The target is a PadR family transcriptional regulator from Cyanophyceae, or possibly one domain of it.

Target sequence: MAISHAILAALLECSCSGYDLSKRFAGSVGFFWHATQQQIYRELSKLEEQGYAIAEVIHQEGRPDKKVLSITETGKDFLRDWIKEPLEVSPLKDELLVKMFAGELVAKATIIKELENHRSQHKITLNTYLAIKNKFFPEPNTLPLIEKYRYLTLQKGISHETEWLSWCENAIAFLQEA

The site is mostly helical and spans two regions of the target. One includes Tyr19, Lys23, Arg24 and Ala26, and the other presents the hydrophobic Ile124, Ile132 and Phe136 among polar neighbours. The binder is a 64-residue, three-helix minibinder.

Starting design: GEEFRKRLMSIAEQLLGLADKHPDMSYDMARRLLDLAAFTTQAEDEDTLEMIEIEMEEIRKELQ

Its first helix lies against the Ile124 region, its third meets target Tyr19 and Lys23, and its second bridges both regions. All structures and effects on binding are computed, not measured.

## Variant 1

Binder leucine 36 is mutated to phenylalanine and methionine 51 to glutamine. The original residues rest on target Lys23 and Tyr19, respectively. The pair is predicted to improve binding and enters the working design. Phe36 only grazes Lys23 and Gln51 has no stable target contact, so the contacts do not explain the gain.

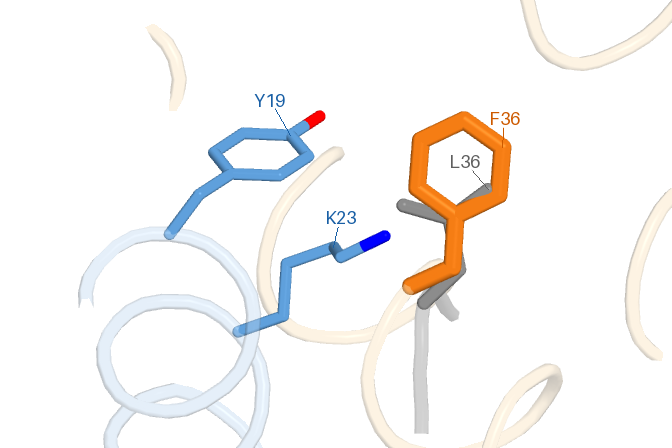
Leucine 36 (gray) to phenylalanine (orange), with target Tyr19 and Lys23 (blue). Each close-up shows one of several predicted models, with close polar atoms joined by dashes; a bond that most other predictions lack is treated as absent in the text.

## Variant 2

The mutations are methionine 9 to isoleucine, alanine 12 to isoleucine and tyrosine 27 to arginine. Met9 contacts target Gln121 and Ile124, Ala12 just reaches Ile124, and Tyr27 lies against Phe136 and Phe137. Predicted binding is greatly impaired, and the variant is discarded. It cannot be placed reliably on the target, leaving the cause unresolved.

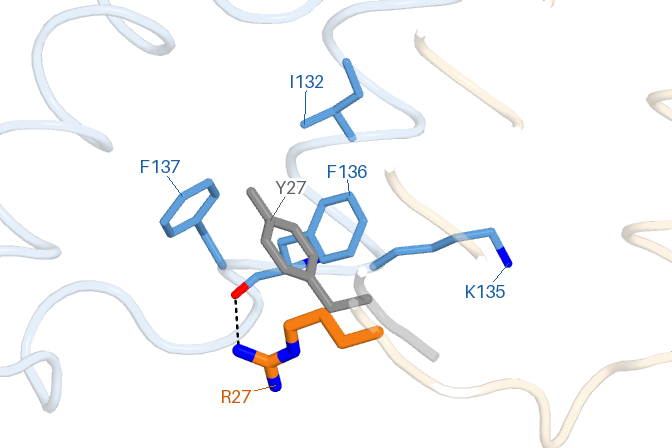
Tyrosine 27 to arginine, with target Phe136 and Phe137.

## Variant 3

Alanine 12 to isoleucine and tyrosine 27 to arginine recur, now with isoleucine 54 to lysine, at a third-helix position lacking stable target contact. A large improvement in binding is predicted, and all three are carried forward. Ile12 packs against target Ile124, Arg27 retains Phe136, and the first helix gains contacts with target Ser120, Gln121 and Asn127. The larger side chain at position 12 may seat this helix better, although its contribution is not isolated.

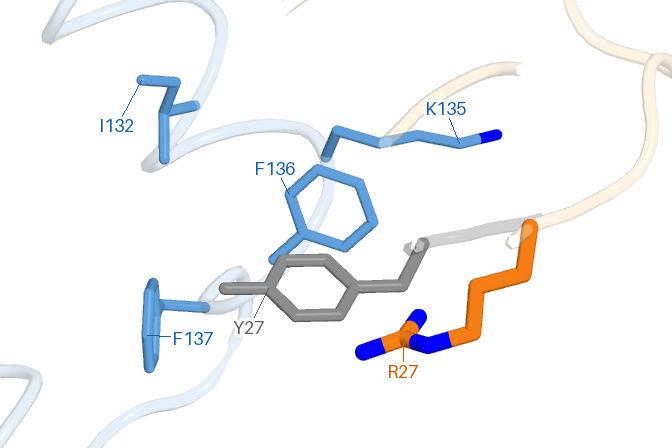
Tyrosine 27 to arginine, with target Ile132, Lys135, Phe136 and Phe137.

## Variant 4

Isoleucine 12, which contacts target Ile124, changes to valine, and alanine 38, which faces target Ala26, to phenylalanine. These mutations are predicted to impair binding severely and are dropped. Val12 keeps its partner, and Phe38 reaches both target regions, including Gly27, Gly30 and Tyr129, but binder Asp35 no longer packs against target Lys23 and Arg24. The ring may act as a wedge in a space better suited to a methyl group.

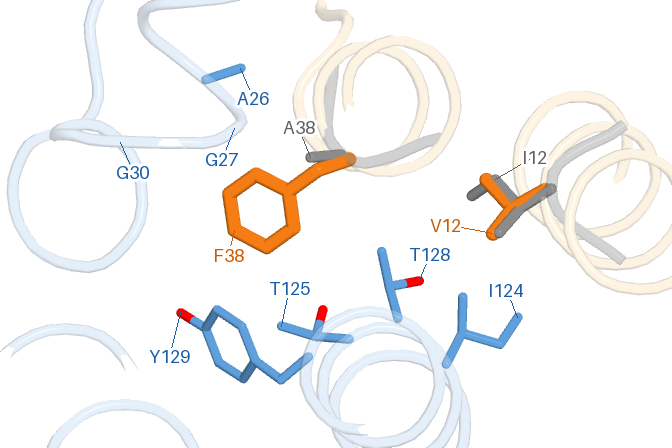
Alanine 38 to phenylalanine and isoleucine 12 to valine, with target Ala26, Gly27, Ile124 and Tyr129.

## Variant 5

This variant combines proline 23 to leucine, arginine 31 to valine and glutamate 55 to aspartate. The loop proline brushes target Lys135, Arg31 contacts target Arg24 and Phe136, and Glu55 touches target Tyr19 while forming a salt bridge with Lys23. Computed binding falls sharply, so the working design stands. No dependable bound structure emerges. The shorter aspartate may reach Lys23 poorly, though either other mutation could be responsible.

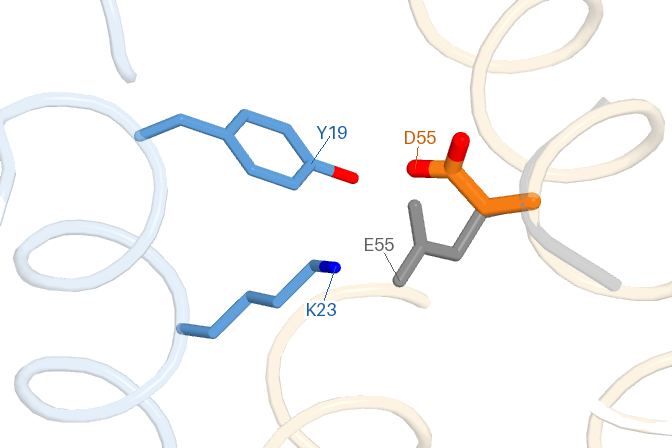
Glutamate 55 to aspartate, overlaid on the working design's pose, with target Tyr19 and Lys23.

## Variant 6

Binder glutamate 13 is mutated to tyrosine and leucine 34 to arginine. The glutamate lies on target Ile124, and the leucine among Ala131, Ile132, Lys135 and Phe136. Binding is predicted to be much weaker, and neither is kept. Tyr13 finds no lasting partner, Arg34 loses Ala131 and Lys135, and binder Ile12 slips from target Ile124 to Thr128. A positive charge probably suits this largely nonpolar patch beside Lys135 poorly.

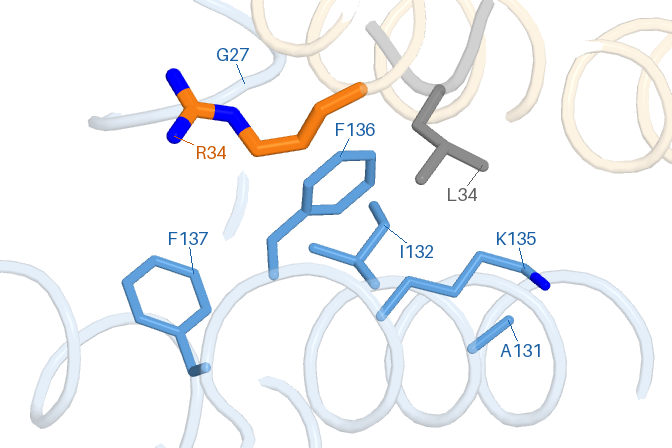
Leucine 34 to arginine, with target Ala131, Ile132, Lys135 and Phe136.

## Variant 7

Methionine 9, now in contact with target Ser120 and Ile124, is mutated to isoleucine alone. This is predicted to impair binding greatly and is rejected. The binder's placement becomes uncertain, perhaps because a β-branched side chain cannot reproduce the flexible reach of methionine. The same mutation could account for the loss in variant 2.

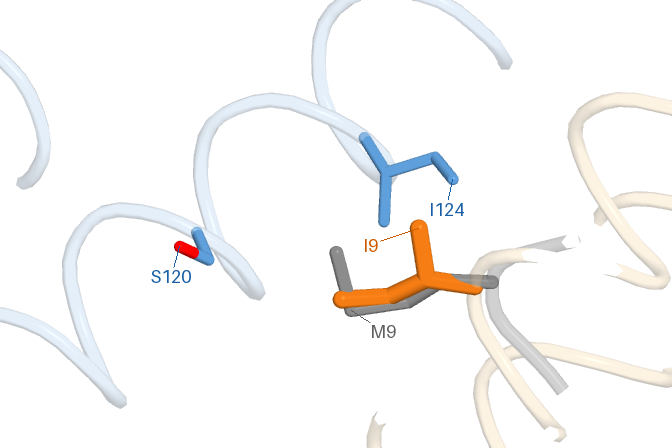
Methionine 9 to isoleucine, overlaid on the working design's pose, with target Ser120 and Ile124.

## Variant 8

Leucine 34 to phenylalanine alters the residue facing target Ala131, Ile132, Lys135 and Phe136. Predicted binding is essentially unchanged, and the working design keeps leucine. The ring touches the same residues, suggesting that this patch accepts a larger hydrophobic group without rewarding it.

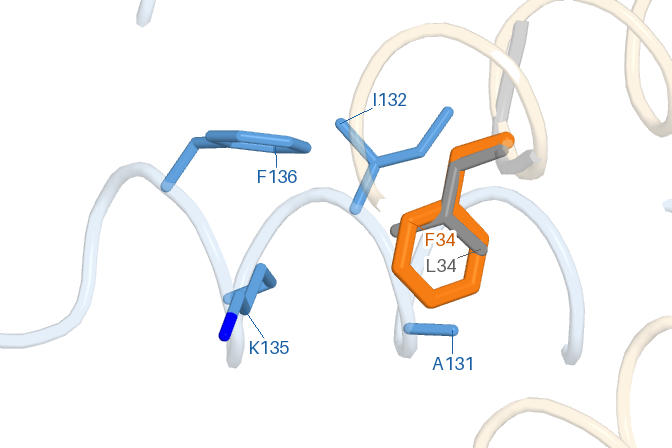
Leucine 34 to phenylalanine, with target Ala131, Ile132, Lys135 and Phe136.

## Variant 9

Isoleucine 12 changes to tyrosine, leucine 34 to methionine and aspartate 35 to tryptophan. The first two original residues cover target Ile124 and the Ile132 patch, while Asp35 touches target Lys23 and forms a salt bridge with Arg24. The prediction is a large loss of binding, and the set is discarded. The complex is too uncertain to assign contacts, but losing the salt bridge and crowding the interface with large rings are both plausible causes.

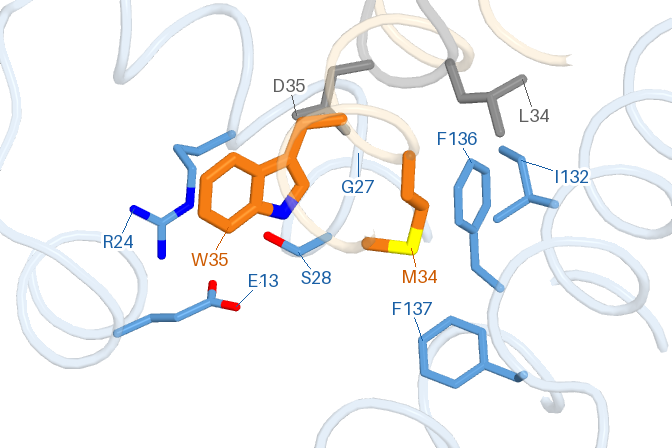
Aspartate 35 to tryptophan and leucine 34 to methionine, with target Arg24, Ile132 and Phe136.

## Variant 10

The mutations are glutamate 2 to aspartate, phenylalanine 39 to leucine and threonine 41 to serine. Glu2 pairs with target Lys113, Phe39 lies across Ser22, Lys23 and Gln37, and Thr41 skims Thr125 and Thr128. Together they are predicted to impair binding strongly, and none is retained. No reliable binding mode is found. Each side chain becomes smaller, so lost reach or packing may be the cause.

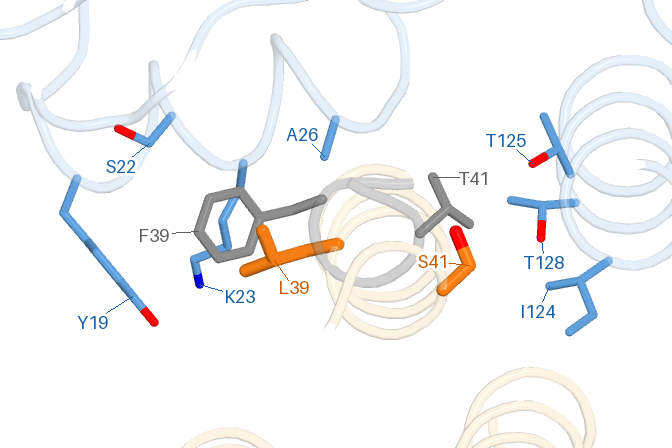
Phenylalanine 39 to leucine and threonine 41 to serine, with target Ser22, Lys23, Thr125 and Thr128.

## Variant 11

Lysine 6 to glutamate accompanies isoleucine 12 to alanine and phenylalanine 39 to tyrosine. Lys6 has no persistent target partner, whereas Ile12 contacts target Ile124 and Phe39 the surface around Ser22. Modelled binding is far poorer, leaving the working design unchanged. Tyr39 forms a hydrogen bond to target Gln37, but Ala12 hardly reaches Ile124, and the first-helix contacts gained in variant 3 disappear. That reversal supports, without proving, a role for Ile12 in seating the helix.

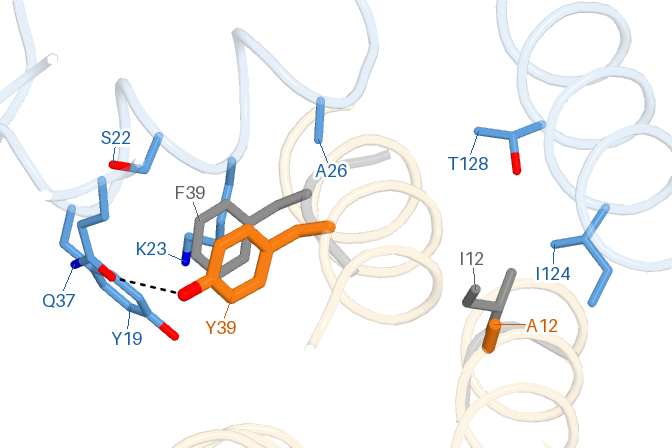
Phenylalanine 39 to tyrosine and isoleucine 12 to alanine, with target Tyr19, Ser22, Gln37 and Ile124.

## Variant 12

In the second helix, aspartate 35 changes to valine, alanine 37 to serine and glutamine 42 to isoleucine. Asp35 pairs with target Arg24, Ala37 lightly touches Thr128, and Gln42 rests on His34. The combination is predicted to impair binding severely and is set aside. Its position on the target is poorly defined. As in variant 9, removing the acid opposite Arg24 may contribute, but neither variant tests this alone.

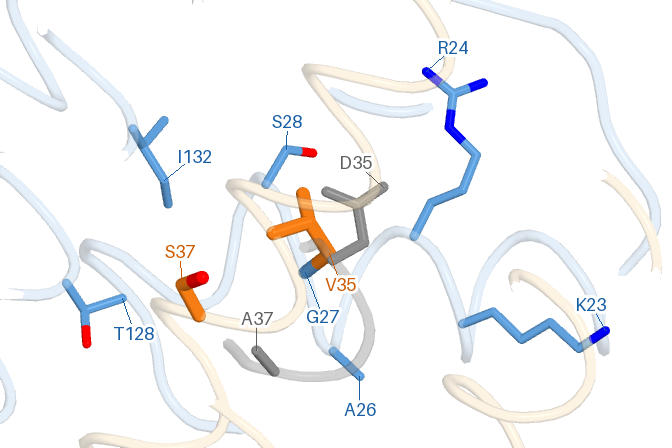
Aspartate 35 to valine and alanine 37 to serine, with target Lys23, Arg24 and Thr128.

## Variant 13

Phenylalanine 36, which lies against target Lys23, reverts to leucine. The mutation is predicted to improve binding and joins the working design. Leu36 makes only glancing contact with target Tyr19 and Lys23, while binder Glu44 gains contact with target Thr36. The smaller side chain may let its surroundings settle more closely. The gain in variant 1 may therefore have come from Gln51, although the background has since changed.

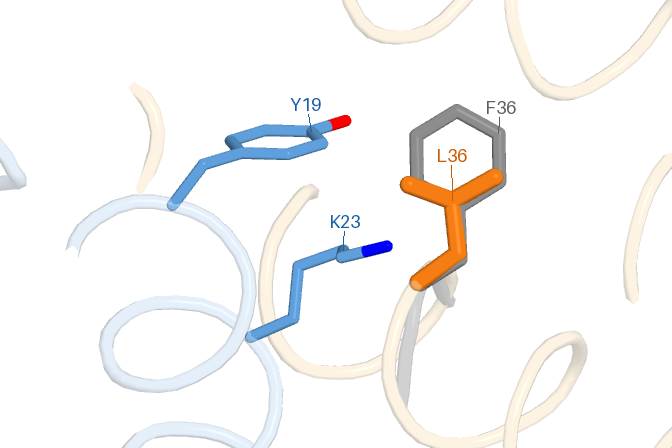
Phenylalanine 36 to leucine, with target Tyr19 and Lys23.

## Variant 14

Methionine 9 to isoleucine is paired with leucine 34 to arginine. Met9 contacts target Ser120 and Ile124, and Leu34 contacts Ala131, Ile132 and Lys135. Predicted binding drops steeply, and both mutations are rejected. The binder shifts, with Ile9 keeping only Ile124 and Arg34 meeting target Ile132, Phe136 and Phe137. Both positions probably help keep the helices in register with the target.

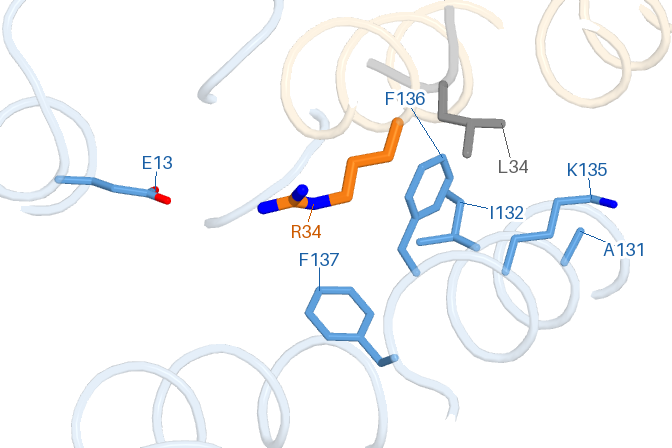
Leucine 34 to arginine, with target Ile132, Lys135, Phe136 and Phe137.

## Variant 15

Binder isoleucine 12 is mutated to valine, glutamate 13 to tyrosine and leucine 34 to proline. Ile12 and Glu13 share target Ile124, and Leu34 occupies the Ile132 patch. A large impairment of binding is predicted, so none is adopted. The binder moves again: Val12 meets target Thr128, Tyr13 grazes Asn127 and Ala131, and Pro34 touches Ile132 and Phe136. Proline may distort the second helix, compounding the altered packing around Ile124.

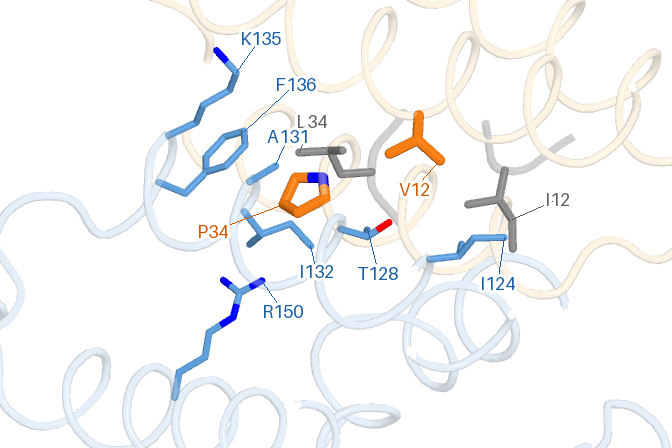
Leucine 34 to proline and isoleucine 12 to valine, with target Ile124, Thr128, Ile132 and Phe136.

## Variant 16

The mutations are leucine 16 to methionine, arginine 31 to glutamate and glutamate 55 to lysine. Leu16 contacts target Asn127 and Thr128, Arg31 touches Phe136 and the like-charged Arg24, and Glu55 forms a hydrogen bond with Tyr19 and a salt bridge with Lys23. The variant is predicted to impair binding greatly and is discarded. It yields no trustworthy complex. Glu31 might relieve repulsion from target Arg24, but placing Lys55 beside target Lys23 could outweigh any benefit.

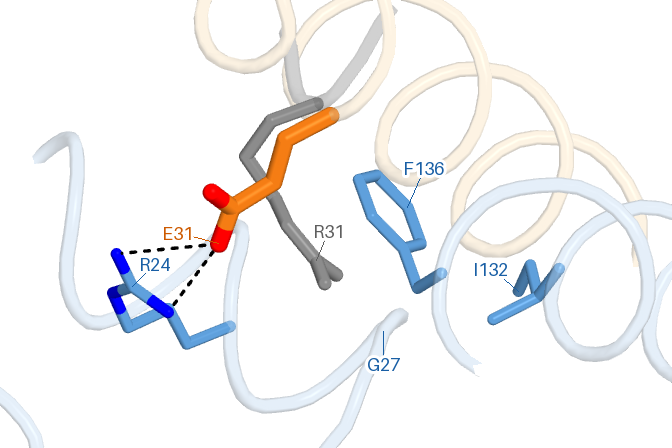
Arginine 31 to glutamate, with target Arg24 and Phe136.

## Final design and target preferences

Variant 13 is the best design overall, with a confidently modelled interface and much better predicted binding than the start. It carries alanine 12 to isoleucine, tyrosine 27 to arginine, methionine 51 to glutamine and isoleucine 54 to lysine.

Final sequence: GEEFRKRLMSIIEQLLGLADKHPDMSRDMARRLLDLAAFTTQAEDEDTLEQIEKEMEEIRKELQ

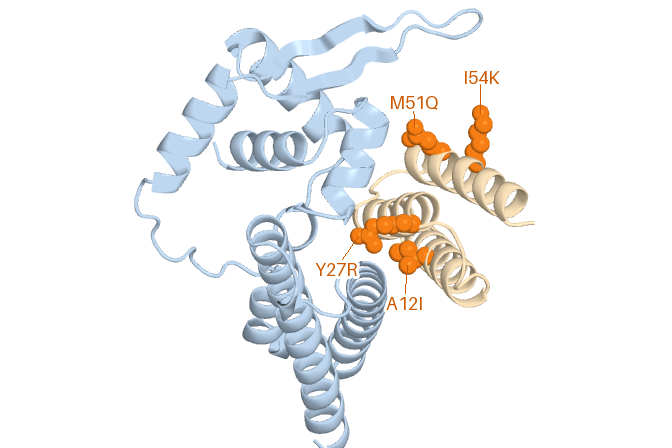
The final complex, with the target pale blue, the binder pale orange and side chains differing from the start as orange spheres.

The predictions favor hydrophobic packing along the target helix from Ser120 to Phe136. Binder Met9 and Ile12 meet target Ile124, Leu16 covers Asn127 and Thr128, and leucine or phenylalanine at position 34 fills the Ile132 patch. Against the other target region, they favor a small residue at binder position 38 opposite Ala26, phenylalanine at 39, leucine over phenylalanine at 36, and acidic residues at 35 and 55 to pair with target Arg24 and Lys23. Single mutations support the preferences at positions 9, 34 and 36, while the rest are inferred from contacts and combined mutations.

The predictions argue against isoleucine at binder position 9 and, less directly, against a smaller residue at 12, arginine or proline at 34, bulk at 38 and loss of either acidic partner. Added local contacts appear to offer little when the established packing elsewhere is disturbed.